Substitutions in a nanobody designed against a putative HNH endonuclease

The target is a putative HNH endonuclease from Limdunavirus, or possibly one domain of it: MIIQDFPNYSIFKDGTVVNNISGKQLKPSEDRYGYKFVGLYKNKRRFYFRVHRLLAIHFINNPQNLSYVNHKDEDKSNNSVDNLEWCTPSYNVNYGTRNIRMAQTQGHSIKAFKNGIFVGSFYSERKCARELNIDPSHVSKAVRGLQKTAGGYTFEYDI

The starting binder is a nanobody of 126 residues: QVQLVESGGGLVQAGDSLRLSCAASGRTSDLTAMAWFRQAPGKEREFVAAILVFFGSTYYADSVRGRFTISKDNAKNTVNLRMNSLKSEDTAIYYCAANSSRRSFNATRPSEYNYWGQGTQVTVSS

Modelled complex:
Amino acid sequence: MIIQDFPNYSIFKDGTVVNNISGKQLKPSEDRYGYKFVGLYKNKRRFYFRVHRLLAIHFINNPQNLSYVNHKDEDKSNNSVDNLEWCTPSYNVNYGTRNIRMAQTQGHSIKAFKNGIFVGSFYSERKCARELNIDPSHVSKAVRGLQKTAGGYTFEYDI
Amino acid sequence: QVQLVESGGGLVQAGDSLRLSCAASGRTSDLTAMAWFRQAPGKEREFVAAILVFFGSTYYADSVRGRFTISKDNAKNTVNLRMNSLKSEDTAIYYCAANSSRRSFNATRPSEYNYWGQGTQVTVSS
């Protein structure tokens, strides 16, 4: 698909951007927040756009004029149409691991698993760490997704 | 250098409609976005709506979506905010803002905007 307002460029559903004049694929850069972006030229001036937003603008309907684009798998480098959705700021804040951080501050229940098998549910990270005899800081990191496991366990919030 | 002048504020009753205008002058060809923000007494300045130069993109705060419409008249370098079904909580000073950045930016954050108008008061009585 030709990029609107930038006729020298095309974007594809897998997130690749091509210069139609040279035939070359643009190599995205990464900003300090982890988002991939490309520079597009118009009238000898360069404008920078995040790849996930370009994809959503060209391939995903936005009838409600929502302002955020969410990566469904929480991987900011996975810029394919199937991984993206328009969303509100509150939905984006509450998505995935962000929901885990909010639950920690509100005392919501945490489920623990070992080798994929449910082990128990706990009303706080501190309770979880005490019951499973694990360092509380490691439980906190694992629950927030900053590491895979703590004490051999994986975690998710109880809905 | 860009100058922004708001107009169209005033006192209205809840349920009424109002149209704000923002006239831009100066080096307007460098602009990449224009937006409306508002500030109620004792509160921080909050995002209302934005319109981007590219892709026909428009965005709205959750509190105004479906009630407010942002539009741009390119011939007059004017951005309008049509406000329907006004509520008392819409009472605020409304500011026009503009951005000339060529970098990716968050249209909902005040810190992303280089140019600001003086504001126009909107008061919604119940």
């Amino acid at each position: 698909m030709i990029i609107q307002d930038f006729p020298n460029y095309s974007i594809f559903k897998d997130g690749t951007v091509v210069n139609n004049i040279s035939g070359k694929q643009l190599k995205p850069s990464e900003d300090r927040y982890g988002y991939k972006f490309v520079g597009l030229y118009k009238n000898k001036r360069r404008f920078y756009f995040r790849v996930h937003r370009l994809l959503a603008i060209h391939f995903i309907n936005n009838p409600q004029n929502l302002s955020y684009v969410n990566h469904k798998d929480e991987d900011k480098s996975n810029n394919s149409v199937d991984n993206l959705e328009w969303c509100t700021p509150s939905y984006n804040v509450n998505y995935g691991t962000r929901n885990i951080r909010m639950a920690q501050t509100q005392g919501h229940s945490i489920k623990a698993f070992k080798n994929g098998i449910f082990v128990g549910s706990f009303y706080s990270e501190r309770k979880c760490a005490r019951e499973l005899n694990i360092d509380p800081s490691h439980v906190s990191k694992a629950v927030r997704g900053l590491q895979k496991t703590a004490g051999g366990y994986t975690f998710e919030y109880d809905i | 250098q860009v100058q922004l002048v708001e107009s169209g504020g005033g006192l209205v009753q809840a349920g009424d409609s109002l149209r704000l205008s923002c006239a831009a002058s100066g080096r307007t060809s460098d602009l990449t976005a224009m937006a409306w923000f508002r500030q109620a007494p004792g509160k921080e300045r909050e995002f209302v709506a934005a319109i981007l130069v590219f892709f026909g993109s428009t965005y709205y705060a959750d509190s105004v979506r479906g009630r407010f419409t942002i539009s741009k008249d390119n011939a007059k370098n004017t951005v309008n905010l049509r406000m329907n079904s006004l509520k008392s909580e819409d009472t605020a000073i409304y500011y026009c803002a503009a951005n000339s950045s060529r970098r990716s930016f968050n249209a909902t954050r005040p810190s992303e905007y280089n140019y600001w108008g003086q504001g126009t008061q909107v008061t919604v009585s119940s």

Residues are numbered sequentially along each chain, not by an antibody convention. The site includes a hydrophobic patch where the target's I3 and F6, in a loop, meet F47 and F49 on a strand and L54, I57 and H58 on a helix. Its borders are more polar and include the target's R45, R53 and the stretch from Q64 to Y68. The starting binder lays CDR2 across the patch, with CDR1 near the target's R45 and F47 and CDR3 beside its Y48. All structures and rankings here are computed, not measured. Each variant makes one substitution in the running best, initially the starting binder, and is compared with it.

The first variant, D30E in CDR1, ranks worse. The binder's D30 forms a salt bridge with the target's R45, whereas the glutamate variant cannot be placed on the target with confidence. The charge is unchanged and the side chain only one carbon longer, which suggests that the reach of the acid matters. D30 stays.

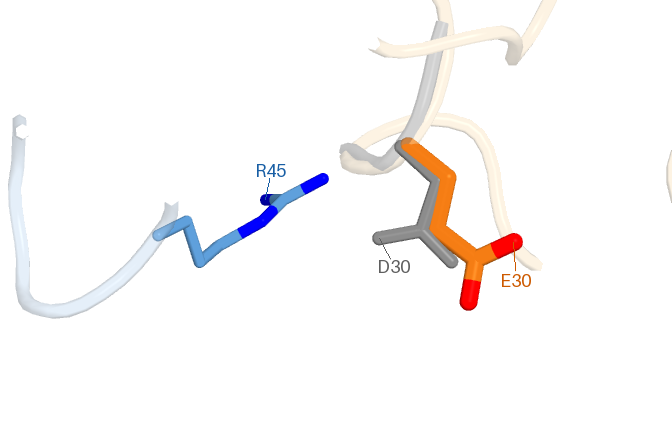
D30E beside the target's R45, with the variant laid onto the earlier pose, the old side chain in gray, the new in orange and target residues in blue. Throughout, dashed lines are the polar contacts of just the one model drawn; only those that persist from model to model count as bonds in the text.

F54Y, in CDR2, ranks far worse. The binder's F54 rests against the target's D5, F6, F47 and F49, and with tyrosine no reliable binding pose emerges. The only addition is a hydroxyl, which may be hard to accommodate among closely fitted aromatic rings. Phenylalanine is retained.

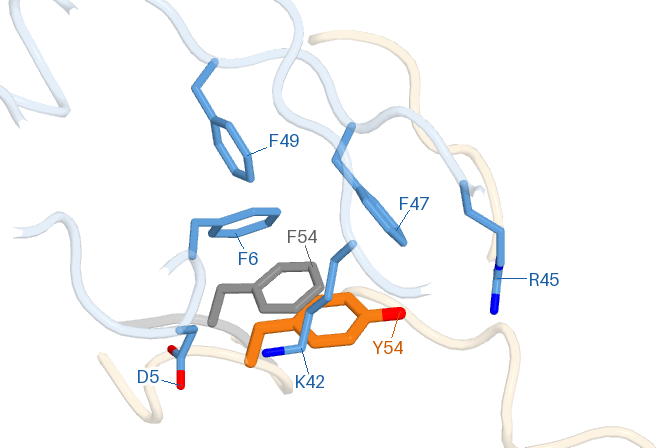
F54Y, overlaid on the earlier pose, among the target's D5, F6, K42, R45, F47 and F49.

At the next position, F55S is predicted to be strongly deleterious. The binder's F55 lies against the target's I3, Q4, F6, F49, L54, I57 and H58, and its backbone hydrogen-bonds to the target's D5. The serine variant has no dependable pose. A small polar side chain presumably leaves this largely hydrophobic hollow unfilled, and the starting binder remains the running best.

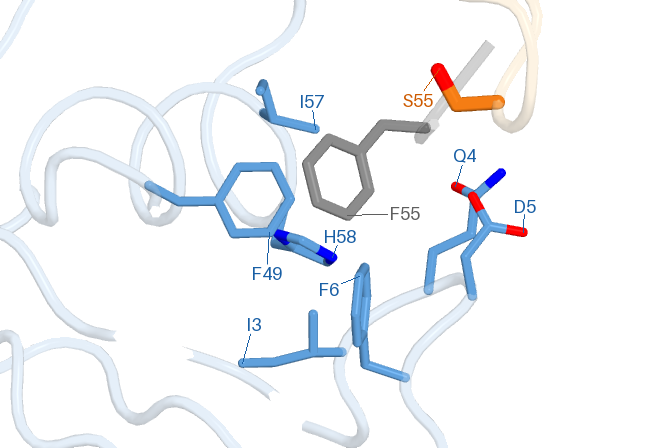
F55S, overlaid on the earlier pose, with the target's I3, F6, F49, I57 and H58.

N106F, in CDR3, ranks better. The asparagine hydrogen-bonds to the target's Y68, while the phenylalanine has no consistent partner. The binder's S104 gains a contact with the target's F49, but its Y59, Y60 and R65 lose theirs with the target's W86, N65 and Q64, respectively. These changes do not readily explain the gain, although they suggest that the original hydrogen bond is dispensable. This variant becomes the running best.

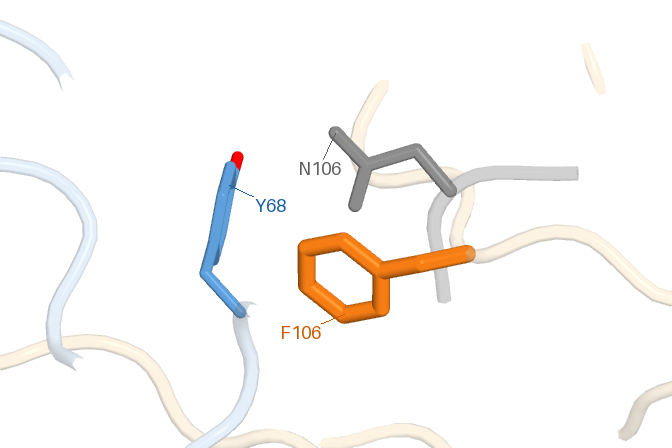
N106F and the target's Y68.

S104L, also in CDR3, is predicted to be beneficial. Serine and leucine both make a backbone-to-backbone hydrogen bond with the target's Y48 and touch its F49, but leucine offers that ring more nonpolar surface, a plausible source of the gain. Elsewhere, the binder's Y60 backbone and D62 form hydrogen bonds with the target's S67 and S90, respectively, and its R102 settles against the target's F47. L104 is carried forward with F106.

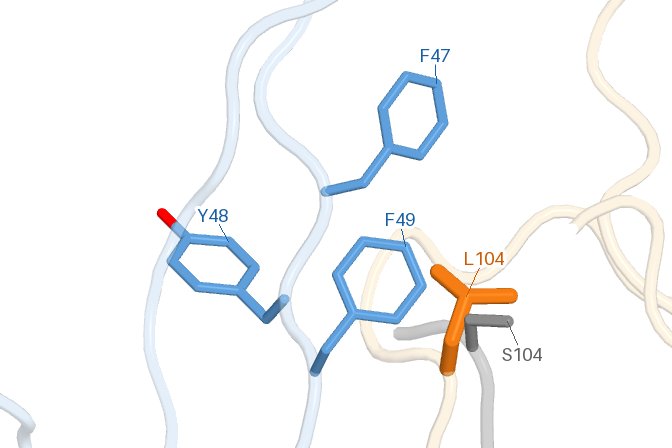
S104L beside the target's F47, Y48 and F49.

With T108V in CDR3, the ranking is essentially unchanged. Threonine and valine are similar in shape, and each only grazes the target's Y68, so exchanging a hydroxyl for a methyl probably matters little here. The binder's T58 loses its hydrogen bond to the target's N65 at no evident cost. The substitution is not kept.

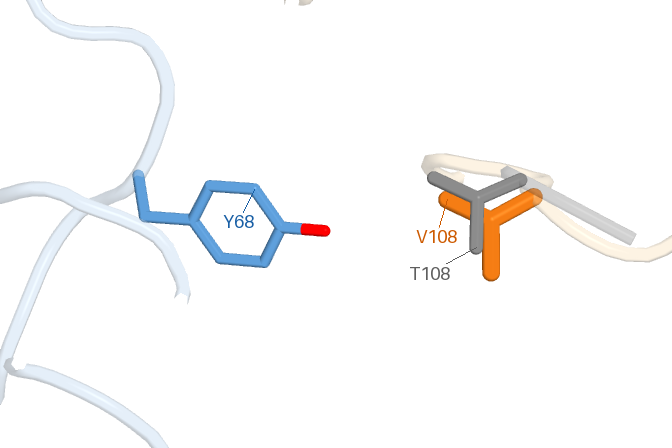
T108V near the target's Y68.

The CDR2 substitution Y59R ranks worse. The tyrosine hydrogen-bonds to the target's R53 and lies against both R53 and S67. Arginine touches the target's S67 and Y68 but brings a positive charge close to R53. The binder's F106 gains contact with that arginine, while its T58 and D62 lose their hydrogen bonds. Repulsion may contribute, as may the loss of the aromatic ring. Y59 stays.

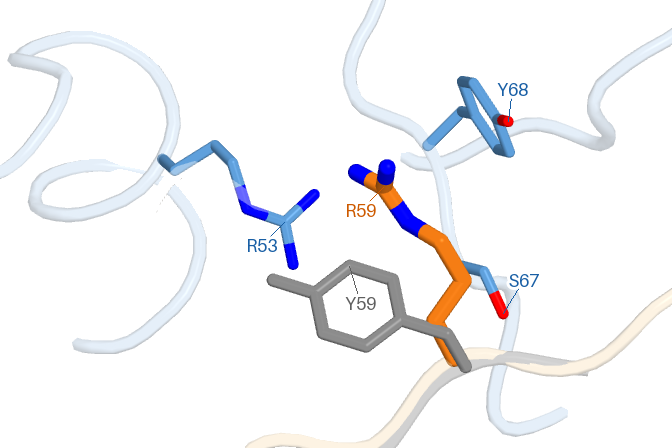
Y59R with the target's R53, S67 and Y68.

Y59E, which places the opposite charge there, ranks far worse. Glutamate touches and hydrogen-bonds to the target's S67 but forms no salt bridge with R53. The binder's F55 also loses its contacts with the target's D5 and F6, and the backbone bond from the binder's Y60 to the target's S67 disappears. Since both charges are unfavorable, the position seems to need the broad, neutral side chain of tyrosine, which is retained.

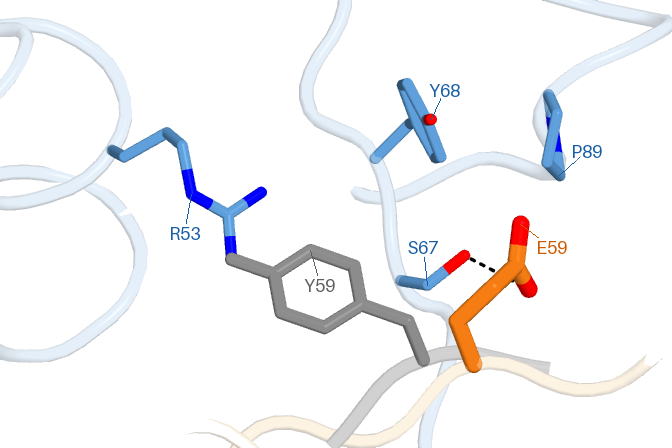
Y59E with the target's R53, S67, Y68 and P89.

Next door, T58S is predicted to be deleterious. The binder's threonine hydrogen-bonds to the target's N65, which serine merely brushes, and the binder's D62 trades its bond to the target's S90 for contact with T88. The N65 bond also vanishes in the neutral T108V variant, so its loss is an incomplete explanation. Threonine's branched side chain may help hold CDR2 in shape. The running best is unchanged.

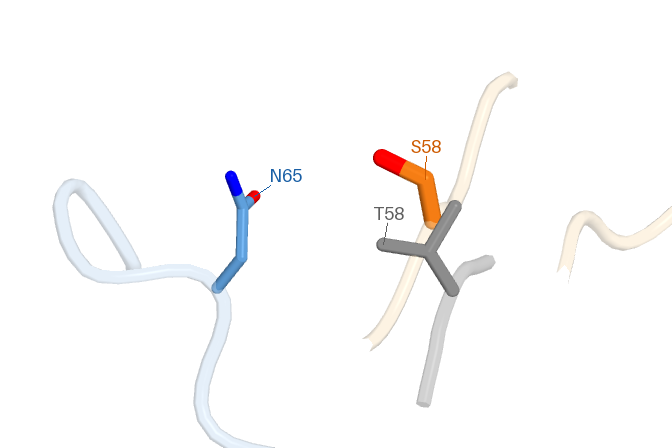
T58S and the target's N65.

R103Y, in CDR3, ranks better. Arginine lies against the target's F37 and Y48, and tyrosine keeps both contacts while also reaching V119. An uncharged ring probably suits this aromatic and aliphatic surface better than a flexible cation does. The binder's Y59 also shifts, leaving the target's R53 to hydrogen-bond with Y68 and rest on Y68 and P89, while the binder's T58 loses its bond to the target's N65. Y103 joins L104 and F106 in the running best.

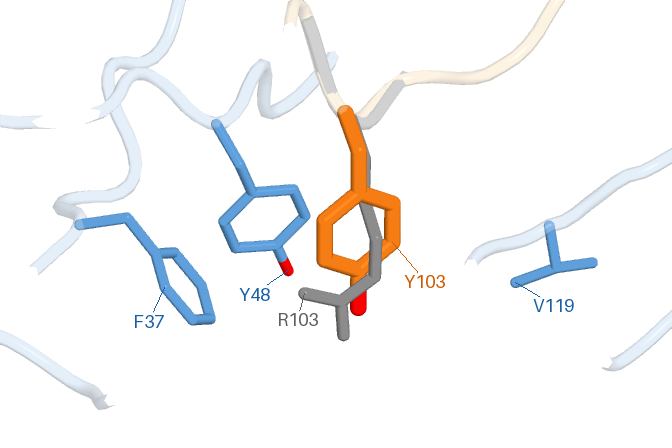
R103Y with the target's F37, Y48 and V119, the old binder laid onto the new pose.

T108V, tested on this new background, is predicted to be neutral. The threonine now has no persistent contact, and valine only skims the target's Y68. The position appears peripheral to the interface, and threonine is left in place.

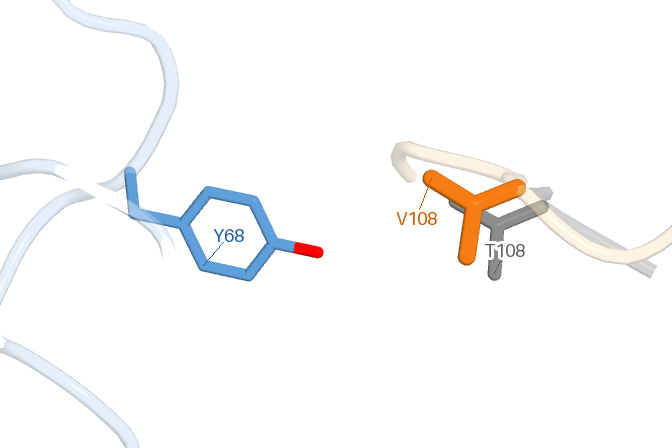
T108V on the Y103 background, near the target's Y68.

T58P ranks worse. The binder's T58 by now only brushes the target's N65 and S67, and proline makes no steady contact. The neighboring binder residue Y59 loses its hold on the target's Y68 and P89. Proline restricts the backbone and removes an amide hydrogen, so, as with serine, the cost may lie in the conformation of CDR2. T58 is kept.

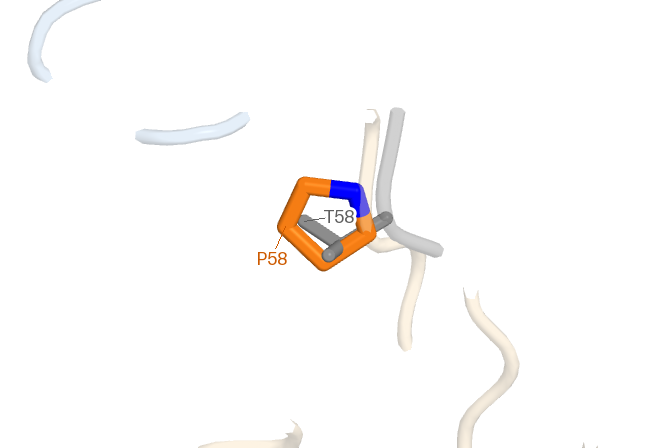
T58P, with the old binder laid onto the new pose and no target residue close enough to draw.

The CDR3 substitution E112L is predicted to be deleterious. Glutamate rests against the target's F118, whereas leucine, though more hydrophobic, finds no lasting partner. The binder's Y59 moves from the target's Y68 and P89 back to R53, and its T58 regains the bond to the target's N65. A nonpolar side chain that buries nothing is unlikely to repay the lost contact, and E112 stays.

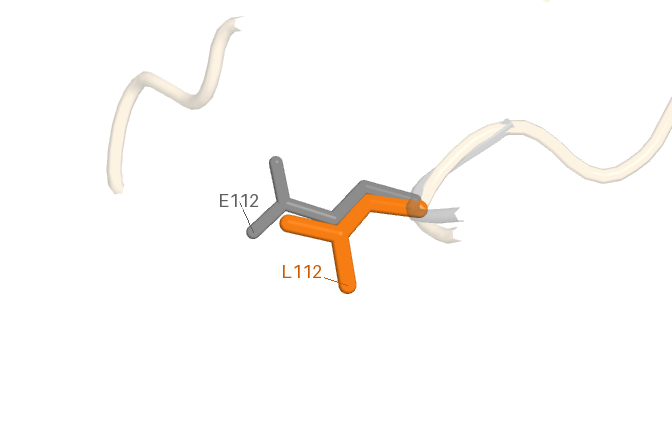
E112L, with the old binder laid onto the new pose and no target residue near enough to show.

F54W, in CDR2, ranks far worse. Tryptophan touches the same target residues as phenylalanine now does: D5, F6, K42, F47 and F49. The binder's Y59 again turns toward the target's R53, losing P89 and the bond to Y68. The contacts do not account for so large a penalty, but the bulkier indole may fit poorly in a space suited to a phenyl ring. The variant is set aside.

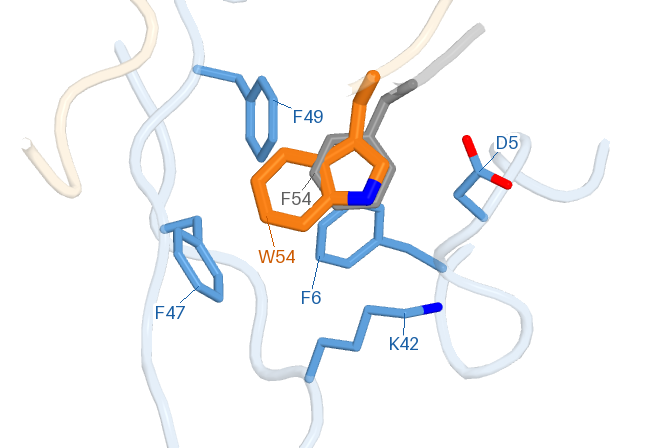
F54W among the target's D5, F6, K42, F47 and F49.

In CDR1, T32S ranks worse. Threonine touches the target's F47, and serine, lacking the methyl group, makes no regular contact. The binder's R65 gains hydrogen bonds to the target's S67 and the backbone of N65, while its Y59 loses the bond to the target's Y68. The small nonpolar contact with F47 seems worth having, and threonine is retained.

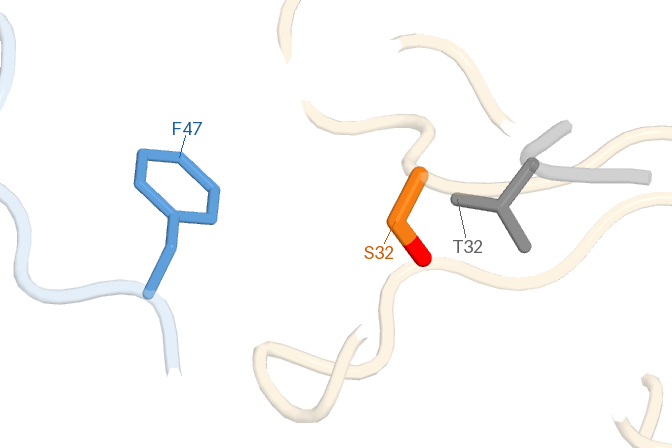
T32S and the target's F47.

N114E, in CDR3, leaves the ranking about where it was. Asparagine touches the target's I117 and hydrogen-bonds to the backbone of F118, and glutamate keeps neither interaction. The binder's Y59 once more exchanges the target's Y68 and P89 for R53. Either the lost contacts contribute little or the rearrangement offsets them, and the shift of Y59 is evidently not always costly. N114 stays.

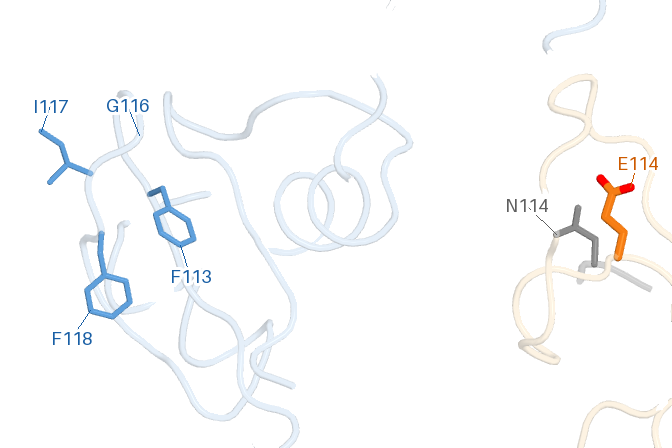
N114E near the target's F113, G116, I117 and F118.

F54L is predicted to be strongly deleterious. The binder's phenylalanine sits among the target's D5, F6, K42, F47 and F49, but the leucine variant yields no trustworthy pose. Leucine is hydrophobic, yet smaller and not flat. Taken with tyrosine and tryptophan, it suggests that this site selects for the particular size, shape and nonpolar character of phenylalanine. F54 is kept.

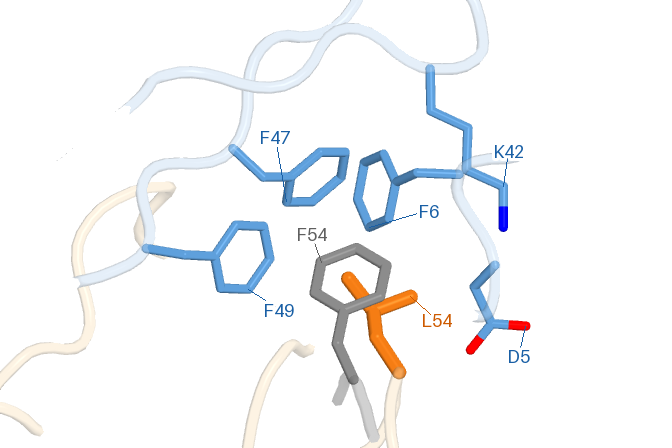
F54L, overlaid on the earlier pose, among the target's D5, F6, K42, F47 and F49.

The best design overall carries R103Y, S104L and N106F, all in CDR3: QVQLVESGGGLVQAGDSLRLSCAASGRTSDLTAMAWFRQAPGKEREFVAAILVFFGSTYYADSVRGRFTISKDNAKNTVNLRMNSLKSEDTAIYYCAANSSRYLFFATRPSEYNYWGQGTQVTVSS

It ranks far better than the starting binder, and its interface is predicted with moderate confidence. In this model the binder's L104 touches the target's F47 as well as F49, its unchanged F105 lies on the target's F37, F49 and R50, and its F106 rests against the target's R53.

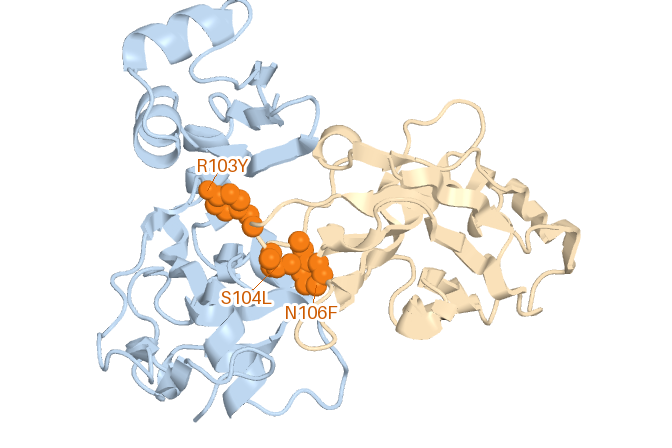
The final complex, with the target in pale blue, the binder in pale orange and the side chains that differ from the start as orange spheres.

The predictions favor a binder that covers this target's hydrophobic surface with well-fitted aromatic and aliphatic side chains. In CDR2, they favor phenylalanine at 54 against the target's F6, F47 and F49, phenylalanine at 55 in the adjoining hollow, and tyrosine at 59 near the target's R53, S67 and Y68. In CDR3, they favor tyrosine at 103 over the target's F37, Y48 and V119, leucine at 104 beside F49 with its backbone bonded to Y48, and phenylalanine at 106, though the reason for that last preference is less clear.

Around this core, the preferred binder residues are aspartate at 30 for the target's R45, threonine at 32 and 58, and glutamate at 112, while positions 108 and 114 tolerate the substitutions tried. The changes to avoid, on these predictions, are even close analogues of phenylalanine at 54, a small polar residue at 55, either charge at 59, serine or proline at 58, serine at 32, a longer acid at 30 and leucine at 112, where added hydrophobicity meets no target surface.